Q: The target is a transcriptional regulator of the HxlR family, from bacteria, and the binder is a 70-residue minibinder. These are the sequences to start from.
Target: MEKYRSRCAINLAVEVFGDKWSLIIIRDMMFGGKRHFRELLQSDEKISSNILTDRLNMLEREGVISKDSDPEHKQKIIYRLTQKGIDLLPIIIQAVIWSFKYMPFDPEVNRHAKMIVEGGPEVLETVMQQLRKEHLKN
Starting binder: SVSAFGFSSDSHDKLITLQFQLVFAEALEKTLKRILERDNTSDERRERIENLIEELEEEIEELEEEIEAA

Backbone model:
Amino acid sequence: MEKYRSRCAINLAVEVFGDKWSLIIIRDMMFGGKRHFRELLQSDEKISSNILTDRLNMLEREGVISKDSDPEHKQKIIYRLTQKGIDLLPIIIQAVIWSFKYMPFDPEVNRHAKMIVEGGPEVLETVMQQLRKEHLKN
Amino acid sequence: SVSAFGFSSDSHDKLITLQFQLVFAEALEKTLKRILERDNTSDERRERIENLIEELEEEIEELEEEIEAA
């Protein structure tokens, strides 16, 4: 296989976000408002700078995020989700549902995730639209 | 402190994080209220939505107080 190990749809998804860090980065961009390398480095899961660099490069190559110069700080890179990246939110919510069933989650830490799960498809779409407004140009 | 999806708000930019969280919570509340305005919302779903709105209104009040104090 030239770029991917196989063309199985499950494998294609795993190659993009099946590691320990990619969905954490995306979570922090979606819900933490993080746009800069230094902000993303301060995750609760304590990602190293080498891993963060590698994952941001991969996510950009895959078209999940974009990078640009920050219009307010031209020496800094700003990272944004693309539409492809924003489309990961429904997948993240399904992972949350799985974790609510099987994992020792902290209810205080997961208040907004619970609201999206219980609010159903219309609430999910509201969050998707808010992310488009915040991340996409135009 | 309010957290979404396990995100900590201890960053250097607490005010920016709080304001982002307020915009998010307000957008959720508007959508939940629109769902309640529909004639076709079941009694069970209506009760769940009303409970979520109560939680959001408490969160919004807390966020507004924290932003004011910042």
What is this target, and where does the binder sit?

A: HxlR-family proteins are DNA-binding regulators, and the sequence here may be one domain of a longer protein. The site joins a helical stretch around Met29 to Gly32, the loop that follows it, and helical surface between Arg111 and Glu134. It mixes greasy side chains such as Phe31, Met115 and Val123 with charged ones such as Glu39 and Glu122. The binder lays two helices and a leading loop against it. Its Phe24 packs against the target's Phe31, His112 and Val127, and its Arg38 forms a salt bridge with the target's Glu122. Structures and outcomes alike are computed here, and no assay stands behind them.

Q: Each trial changes the working design, which for now is the starting binder. The first mutation is E55Q. Glu55 is on helix 2, with only slight contact with the target's Arg111, Lys114 and Met115. Is the variant expected to keep, gain or lose binding?

A: It is likely to keep it, so the working design stays as it is. The model doesn't place Gln55 clearly enough to name any contact. Glu55 had little hold on the target, which probably explains why losing its charge costs so little.

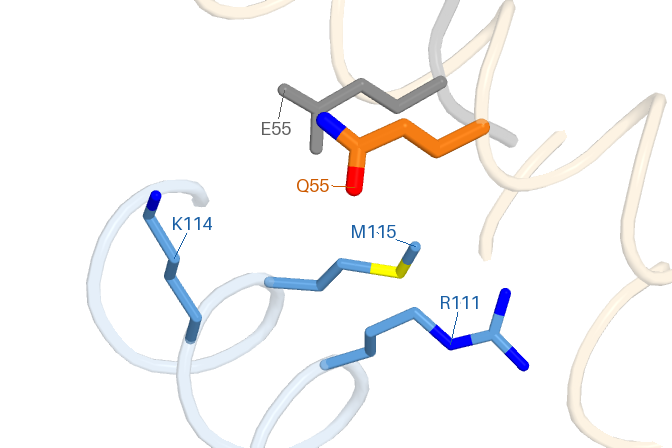
Close-up of E55Q, old side chain gray and new one orange, with the target's Arg111, Lys114 and Met115 in blue. These views use one predicted model apiece and draw its polar contacts as dashes; only those that persist from model to model count as bonds in the text.

Q: The next trial pairs F5Y with E59Y. Phe5, in the leading loop, packs against the target's Phe31 and Ile116. Glu59, on helix 2, hydrogen-bonds to His112 and packs against it. I'm worried the pair might wreck binding. Should I be?

A: No, it is predicted to leave binding about where it was, and the working design is unchanged. Tyr5 has no steady contact, while Tyr59 packs against the target's Arg111 and His112. Elsewhere, the binder's Thr17 gains a hydrogen bond to the backbone of Gly32. The new aromatic packing may offset what is lost, but the two mutations can't be separated.

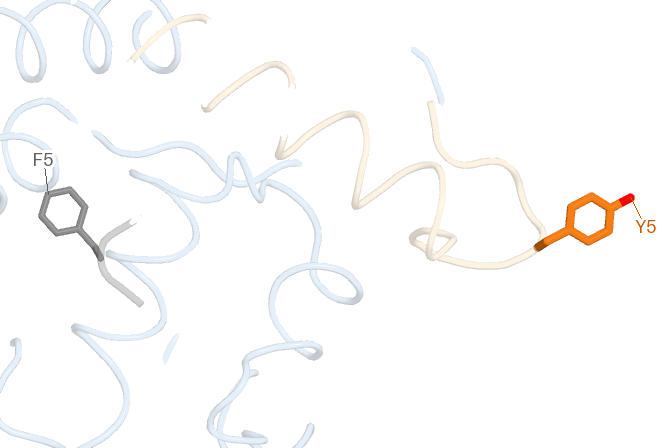
Close-up of F5Y, with the old binder laid onto the new pose; no target residue is close enough to be drawn.

Q: Now E62K. Glu62 is further along helix 2 and just grazes the target's Arg111. If we make this mutation, do we lose affinity?

A: No, affinity is predicted to hold, and the working design stays. Lys62 has no clearly modelled position. Putting a positive charge near an arginine could be unfavorable, but this residue seems too peripheral for it to matter.

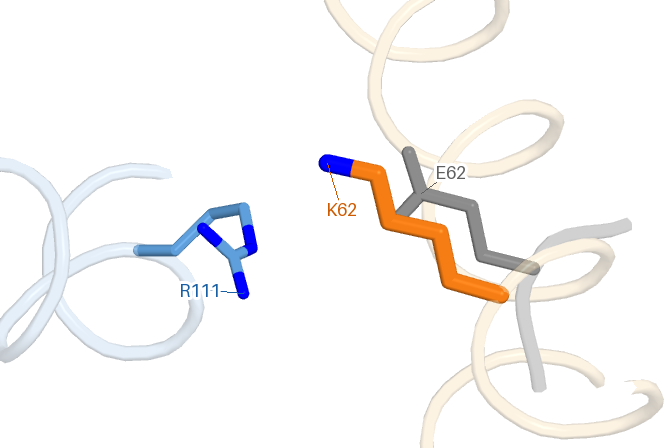
Close-up of E62K, with the target's Arg111.

Q: Next comes F20E. Phe20 is on helix 1, packed against the target's Gly32, Gly33 and Glu134. How does binding shift, if at all?

A: It isn't predicted to shift, so the mutation is not carried forward. Glu20 forms a salt bridge with the target's Arg35 but also sits near Glu134, another negative charge. Attraction to one and repulsion from the other may roughly cancel, with the lost aromatic packing also in the balance.

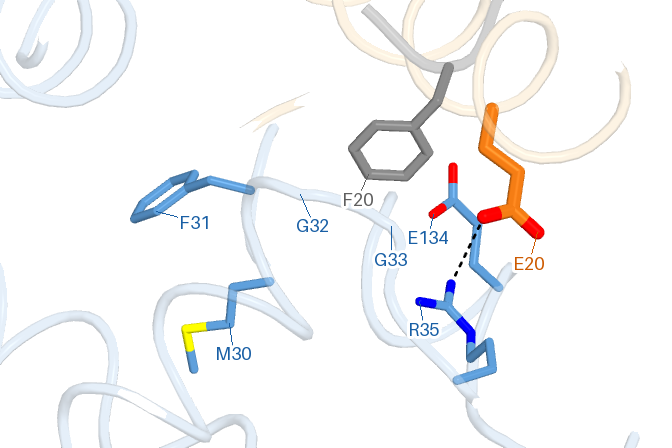
Close-up of F20E, with the target's Met30, Phe31, Gly32, Gly33, Arg35 and Glu134.

Q: The next mutation is A4H. Ala4, in the leading loop, packs against the target's His112. Is the variant a stronger binder?

A: No, it is predicted to bind about as well, and the working design remains the starting binder. His4 makes no steady contact. Alanine is small, so its packing was probably worth little to begin with.

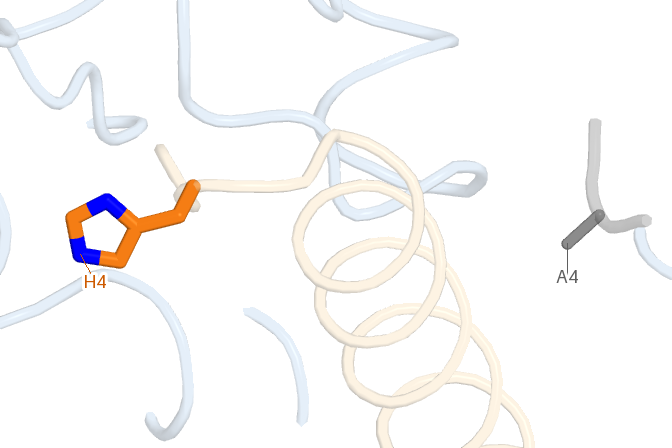
Close-up of A4H, with the old binder laid onto the new pose; no target residue is close enough to be drawn.

Q: This trial combines H12Y and D13E, both near the start of helix 1. His12 has no steady contact with the target. Asp13 lies close to the target's Glu39, and both are negative. Is the pair expected to keep, gain or lose binding?

A: It is likely to gain binding, by a large margin, and both mutations enter the working design. Tyr12 hydrogen-bonds to the target's Asp70 and packs against Asp70, Glu72, His73 and Lys76. Glu13 packs against His36 and Lys76 and forms a salt bridge with Lys76. The binder also shifts on the target, and its Thr17 now hydrogen-bonds to Glu39. A large polar ring and a longer acid plausibly suit this charged loop, though their shares can't be told apart here.

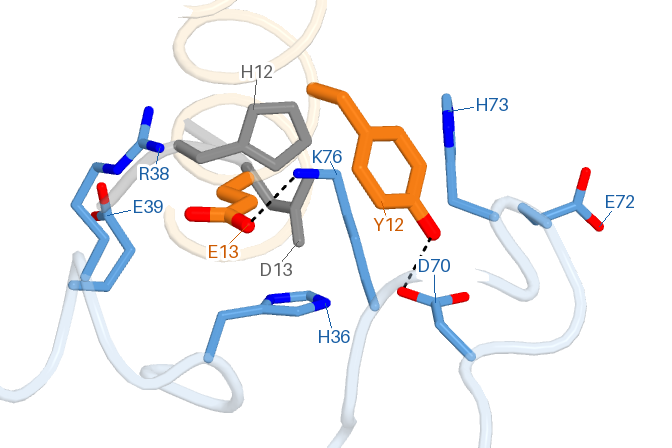
Close-up of H12Y and D13E, with the old binder laid onto the new pose and the target's His36, Arg38, Glu39, Asp70, Glu72, His73 and Lys76.

Q: From that new working design, the next trial makes E13D and R45H. Glu13 has the contacts just described with His36 and Lys76. Arg45, on helix 2, hydrogen-bonds to the backbone of the target's Gly119. Might this pair wreck binding?

A: Yes, binding is predicted to worsen greatly, so neither mutation is kept. Asp13 loses the salt bridge and lies near Glu39 again, and His45 has no steady contact. The pose shifts, and Tyr12 loses its hydrogen bond to Asp70. The shorter acid may fail to hold Lys76, but the loss of Arg45 could contribute too.

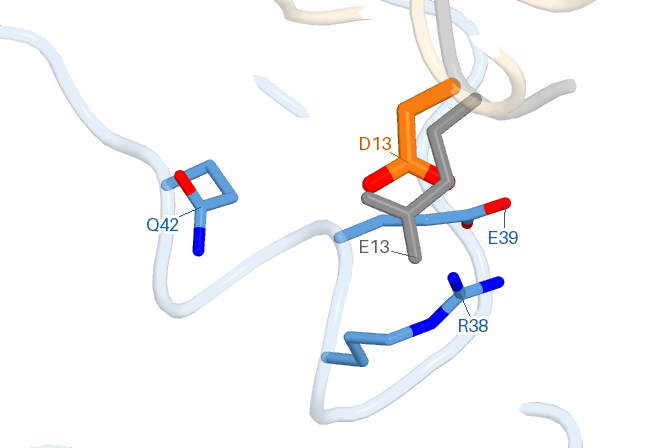
Close-up of E13D, with the old binder laid onto the new pose and the target's Arg38, Glu39 and Gln42.

Q: E59A comes next, on its own. Glu59 still hydrogen-bonds to the target's His112 and packs against it. If we make this change, do we lose affinity?

A: Yes, predicted affinity falls sharply, and Glu59 stays. Ala59 only brushes Arg111. The pose shifts as well, and Tyr12 loses its contacts with Asp70 and Glu72. Alanine's small side chain can't form the hydrogen bond to His112, which is a likely part of the loss.

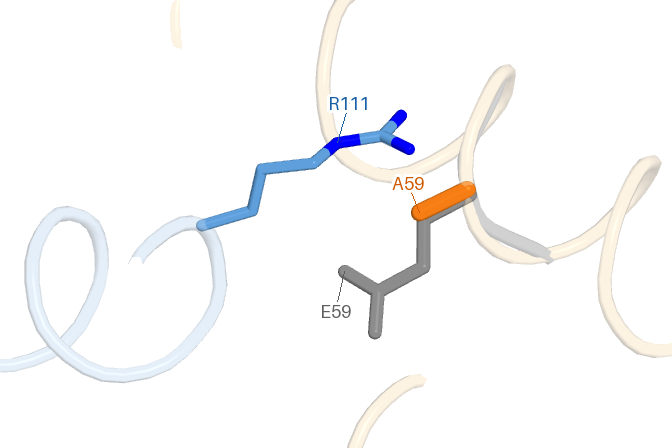
Close-up of E59A, with the old binder laid onto the new pose and the target's Arg111.

Q: The next trial joins T17Y and L28Y, both on helix 1. Thr17 packs against the target's Gly33 and Glu39 and hydrogen-bonds to Glu39. Leu28 packs against Met115. How does binding shift?

A: It is predicted to shift downward, and the working design is unchanged. Tyr28 gains a hydrogen bond to His112 and packs against His112, Met115, Val123 and Val127, but Tyr17 packs only against Gly32. The pose moves and Tyr12 again loses Asp70 and Glu72. The added bulk may force that movement, though which tyrosine is responsible is unclear.

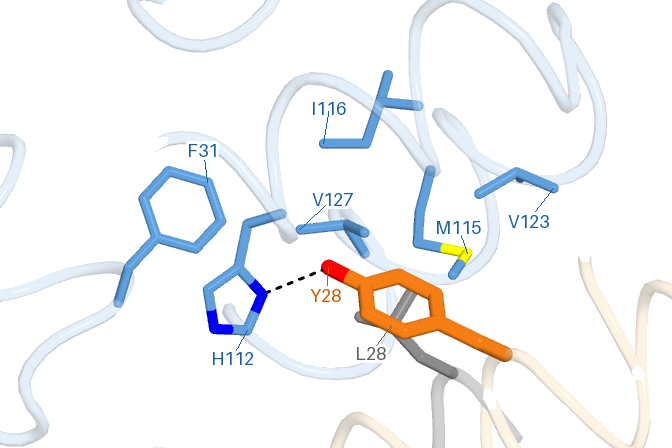
Close-up of L28Y, with the target's Phe31, His112, Met115, Ile116, Val123 and Val127.

Q: Now L32F. Leu32, on helix 1, makes only light contact with the target's Val123. Is the variant a stronger binder?

A: Yes, it is predicted to be stronger, and L32F joins the working design. Phe32 packs against Met115, Gly119 and Val123. Two salt bridges disappear, Arg34 with Glu122 and Glu55 with Lys114, yet the prediction still improves. The larger ring probably covers more of this greasy patch.

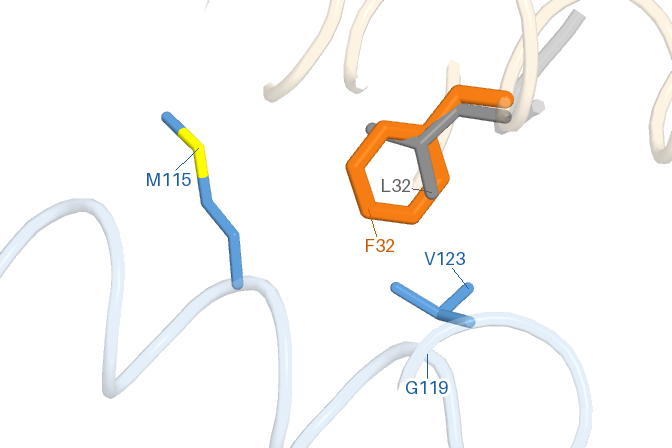
Close-up of L32F, with the target's Met115, Gly119 and Val123.

Q: With Phe32 in place, the next trial makes F20Y and R38Y. Phe20 packs against the target's Gly33, Arg35 and Glu134. The binder's Arg38, also on helix 1, has its salt bridge with the target's Glu122. Is the pair expected to keep, gain or lose binding?

A: It is likely to lose binding, so both original residues stay. Tyr20 gains hydrogen bonds to His135 and to the backbone of Met29 and Met30, but Tyr38 has no steady contact. The binder's Arg34 picks up a salt bridge with Glu122. Losing the charge at position 38 may hurt, but the trial can't assign the loss to either mutation.

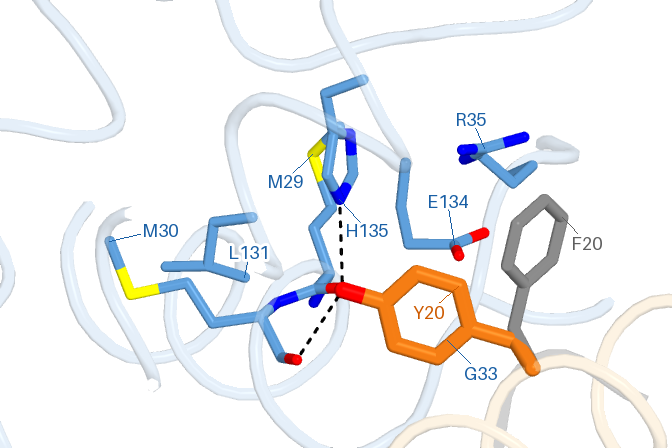
Close-up of F20Y, with the target's Met29, Met30, Gly33, Arg35, Leu131, Glu134 and His135.

Q: Y12F is next. Tyr12 hydrogen-bonds to the target's Asp70 and packs against Asp70, Glu72, His73 and Lys76. I'm worried that this one hurts binding. Should I be?

A: Yes, binding is predicted to worsen, and Tyr12 stays. Phe12 still packs against Asp70, Glu72 and His73, but it loses the hydrogen bond and the contact with Lys76. Phenylalanine differs from tyrosine only in lacking the hydroxyl, so that polar group probably matters here.

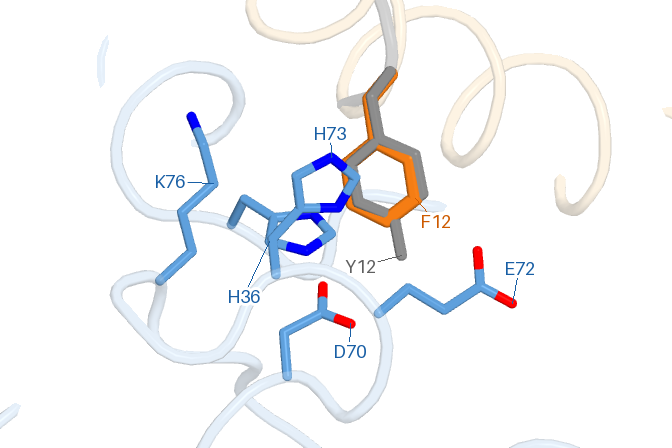
Close-up of Y12F, with the target's His36, Asp70, Glu72, His73 and Lys76.

Q: The next mutation is F24L. Phe24 sits in the middle of helix 1, packed against the target's Phe31, His112, Val127 and Leu131. Do we lose affinity?

A: No, we are predicted to gain it, and F24L enters the working design. Leu24 keeps Phe31, His112 and Val127 but gives up Leu131. Nearby, Thr17 reaches Lys34 but loses its hydrogen bond to Glu39. These contacts don't clearly explain the gain; a smaller greasy side chain may simply fit better.

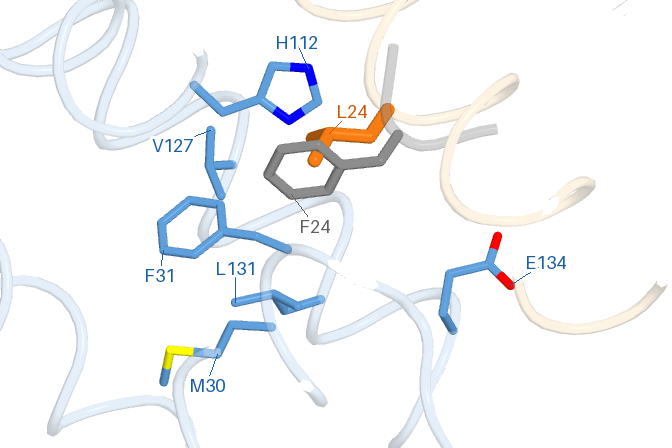
Close-up of F24L, with the target's Met30, Phe31, His112, Val127, Leu131 and Glu134.

Q: Now T17E, with Leu24 in the working design. Thr17 packs against the target's Gly33, Lys34 and Glu39. How does binding shift, if at all?

A: The predicted shift is downward, so Thr17 stays. Glu17 still touches Lys34 and Glu39 but loses Gly33. Gln21 also loses its packing on Gly32, and Leu24 its packing on Phe31. Setting a negative charge beside Glu39 is a likely source of repulsion.

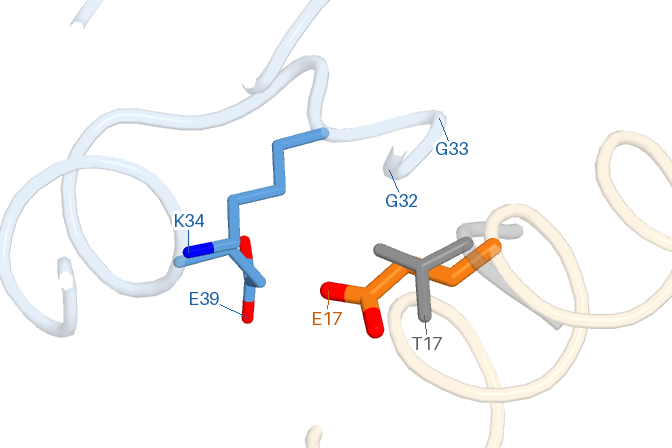
Close-up of T17E, with the target's Gly32, Gly33, Lys34 and Glu39.

Q: S9D is next. Ser9, at the start of helix 1, hydrogen-bonds to the target's Lys76. Is the variant a stronger binder?

A: No, it is predicted to bind about as well, and the working design keeps Ser9. Asp9 forms a salt bridge with Lys76 and packs against it, while Glu55 loses its salt bridge with Arg111. One charge pair may be making up for the other.

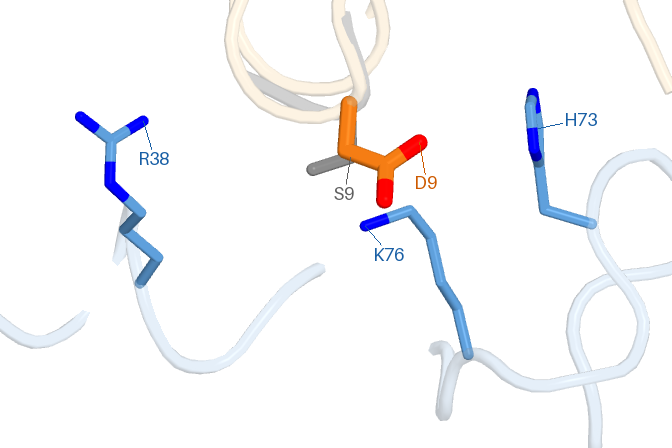
Close-up of S9D, with the target's Arg38, His73 and Lys76.

Q: Next is Q21H. Gln21, on helix 1, hydrogen-bonds to the backbone of the target's Gly32 and packs against that residue. Is the variant expected to keep, gain or lose binding?

A: It is likely to lose binding, and by a lot, so Gln21 stays. His21 still packs against Gly32 but no longer makes the hydrogen bond. Thr17 gives up its packing on Gly33, Lys34 and Glu39, though it regains a hydrogen bond to Glu39. The lost bond to the backbone is a plausible cause.

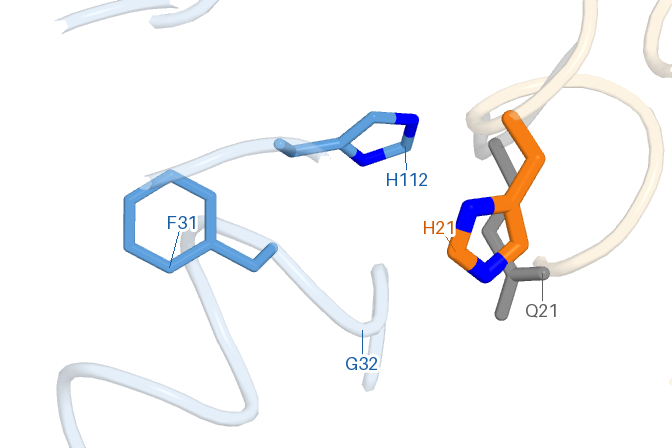
Close-up of Q21H, with the target's Phe31, Gly32 and His112.

Q: L24Y returns to position 24, where Leu24 packs against the target's Phe31, His112 and Val127. Could this one wreck binding?

A: Yes, binding is predicted to worsen, though not drastically, and Leu24 stays. Tyr24 touches the same three residues, but the binder's Phe20 loses Met30 and Phe31, and Thr17 loses Lys34. The larger ring may crowd its neighbors, which would agree with leucine being favored over phenylalanine here.

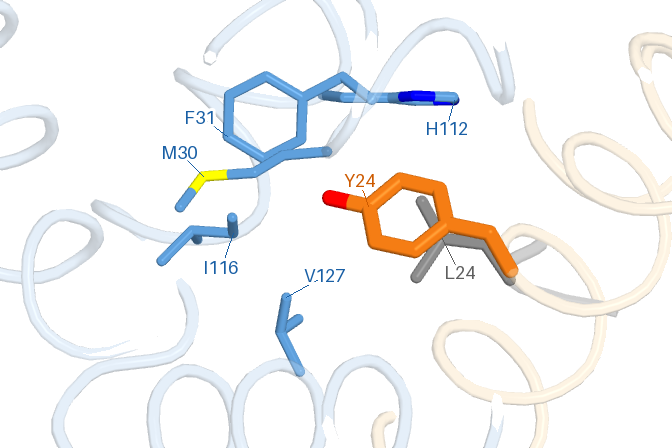
Close-up of L24Y, with the target's Met30, Phe31, His112, Ile116 and Val127.

Q: The next trial pairs S9N with I16P. Ser9 has its hydrogen bond to Lys76, and Ile16, inside helix 1, lightly touches the target's Gly33, Arg35 and His36. Do we lose affinity?

A: Yes, predicted affinity falls steeply, and neither mutation is kept. Asn9 and Pro16 both lack steady contacts. The pose shifts, the binder's Asp10 loses its salt bridge with the target's Arg38, and Tyr12 loses its hydrogen bond to Asp70. Proline tends to disrupt helices, so it is a natural suspect, but the trial doesn't isolate it.

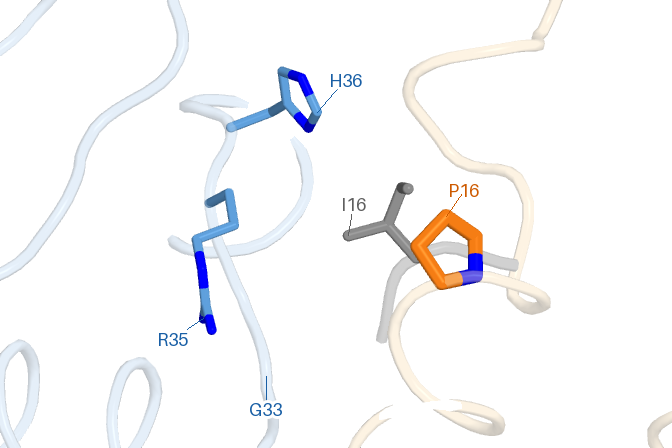
Close-up of I16P, with the target's Gly33, Arg35 and His36.

Q: And L28I? Leu28, on helix 1, packs against the target's His112. How does binding shift?

A: It isn't predicted to shift, and the working design keeps Leu28. Ile28 packs against Met115, Val123 and Val127 instead, while Phe20 loses Met30 and Phe31 and Glu55 loses its salt bridge with Arg111. The two side chains are similar in size and greasiness, so a near-even trade is plausible.

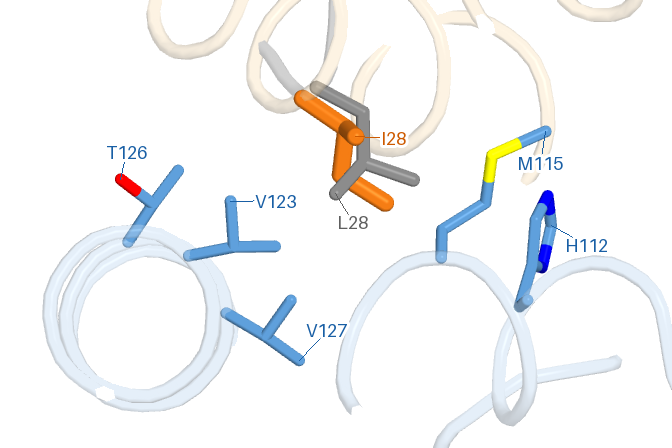
Close-up of L28I, with the target's His112, Met115, Val123, Thr126 and Val127.

Q: Which design stands at the end?

A: The best is the working design that carries H12Y, D13E, L32F and F24L. It is predicted to bind far better than the starting binder, and its interface is modelled with confidence.
Final binder: SVSAFGFSSDSYEKLITLQFQLVLAEALEKTFKRILERDNTSDERRERIENLIEELEEEIEELEEEIEAA

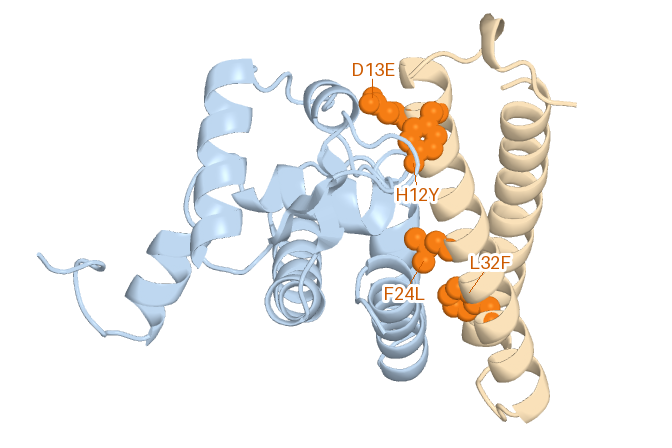
The whole final complex, target pale blue and binder pale orange, with the side chains that differ from the start as orange spheres.

Q: What, then, does this target want from a binder?

A: The predictions favor a first helix that carries most of the interface. Near its start, the target's charged loop calls for polar reach. Tyrosine at position 12 is favored over phenylalanine, and its hydroxyl seems to count. Glutamate at 13 can pair with Lys76, and the shorter aspartate appears only in weaker designs, though always alongside another difference. At 9, serine and aspartate do about equally well.

Further along, Gln21 looks valuable for its hydrogen bond to the backbone of Gly32, and histidine is a poor substitute. Position 17, beside Glu39, suits a small, uncharged threonine better than glutamate; tyrosine there is tested only with a second mutation.

The greasy surface needs side chains matched in size. Phenylalanine is favored over leucine at 32, against Met115, Gly119 and Val123, while leucine is favored over both phenylalanine and tyrosine at 24. At 28, leucine and isoleucine are equivalent. Position 20 is less clear: glutamate is tolerated in the starting pose, and tyrosine is tested only together with the loss of Arg38.

On the second helix, Glu59 is worth keeping for His112. Alanine there is strongly disfavored, although tyrosine is tolerated in the starting pose alongside F5Y. Positions 55 and 62 tolerate a change of charge, at least in that first pose.

What to avoid is extra negative charge beside Glu39, bulk at position 24, and, more tentatively, proline within helix 1. Changes that shift the pose deserve particular caution, because after Tyr12 is in place, each such shift comes with the loss of its hydrogen bond to Asp70 and a weaker prediction.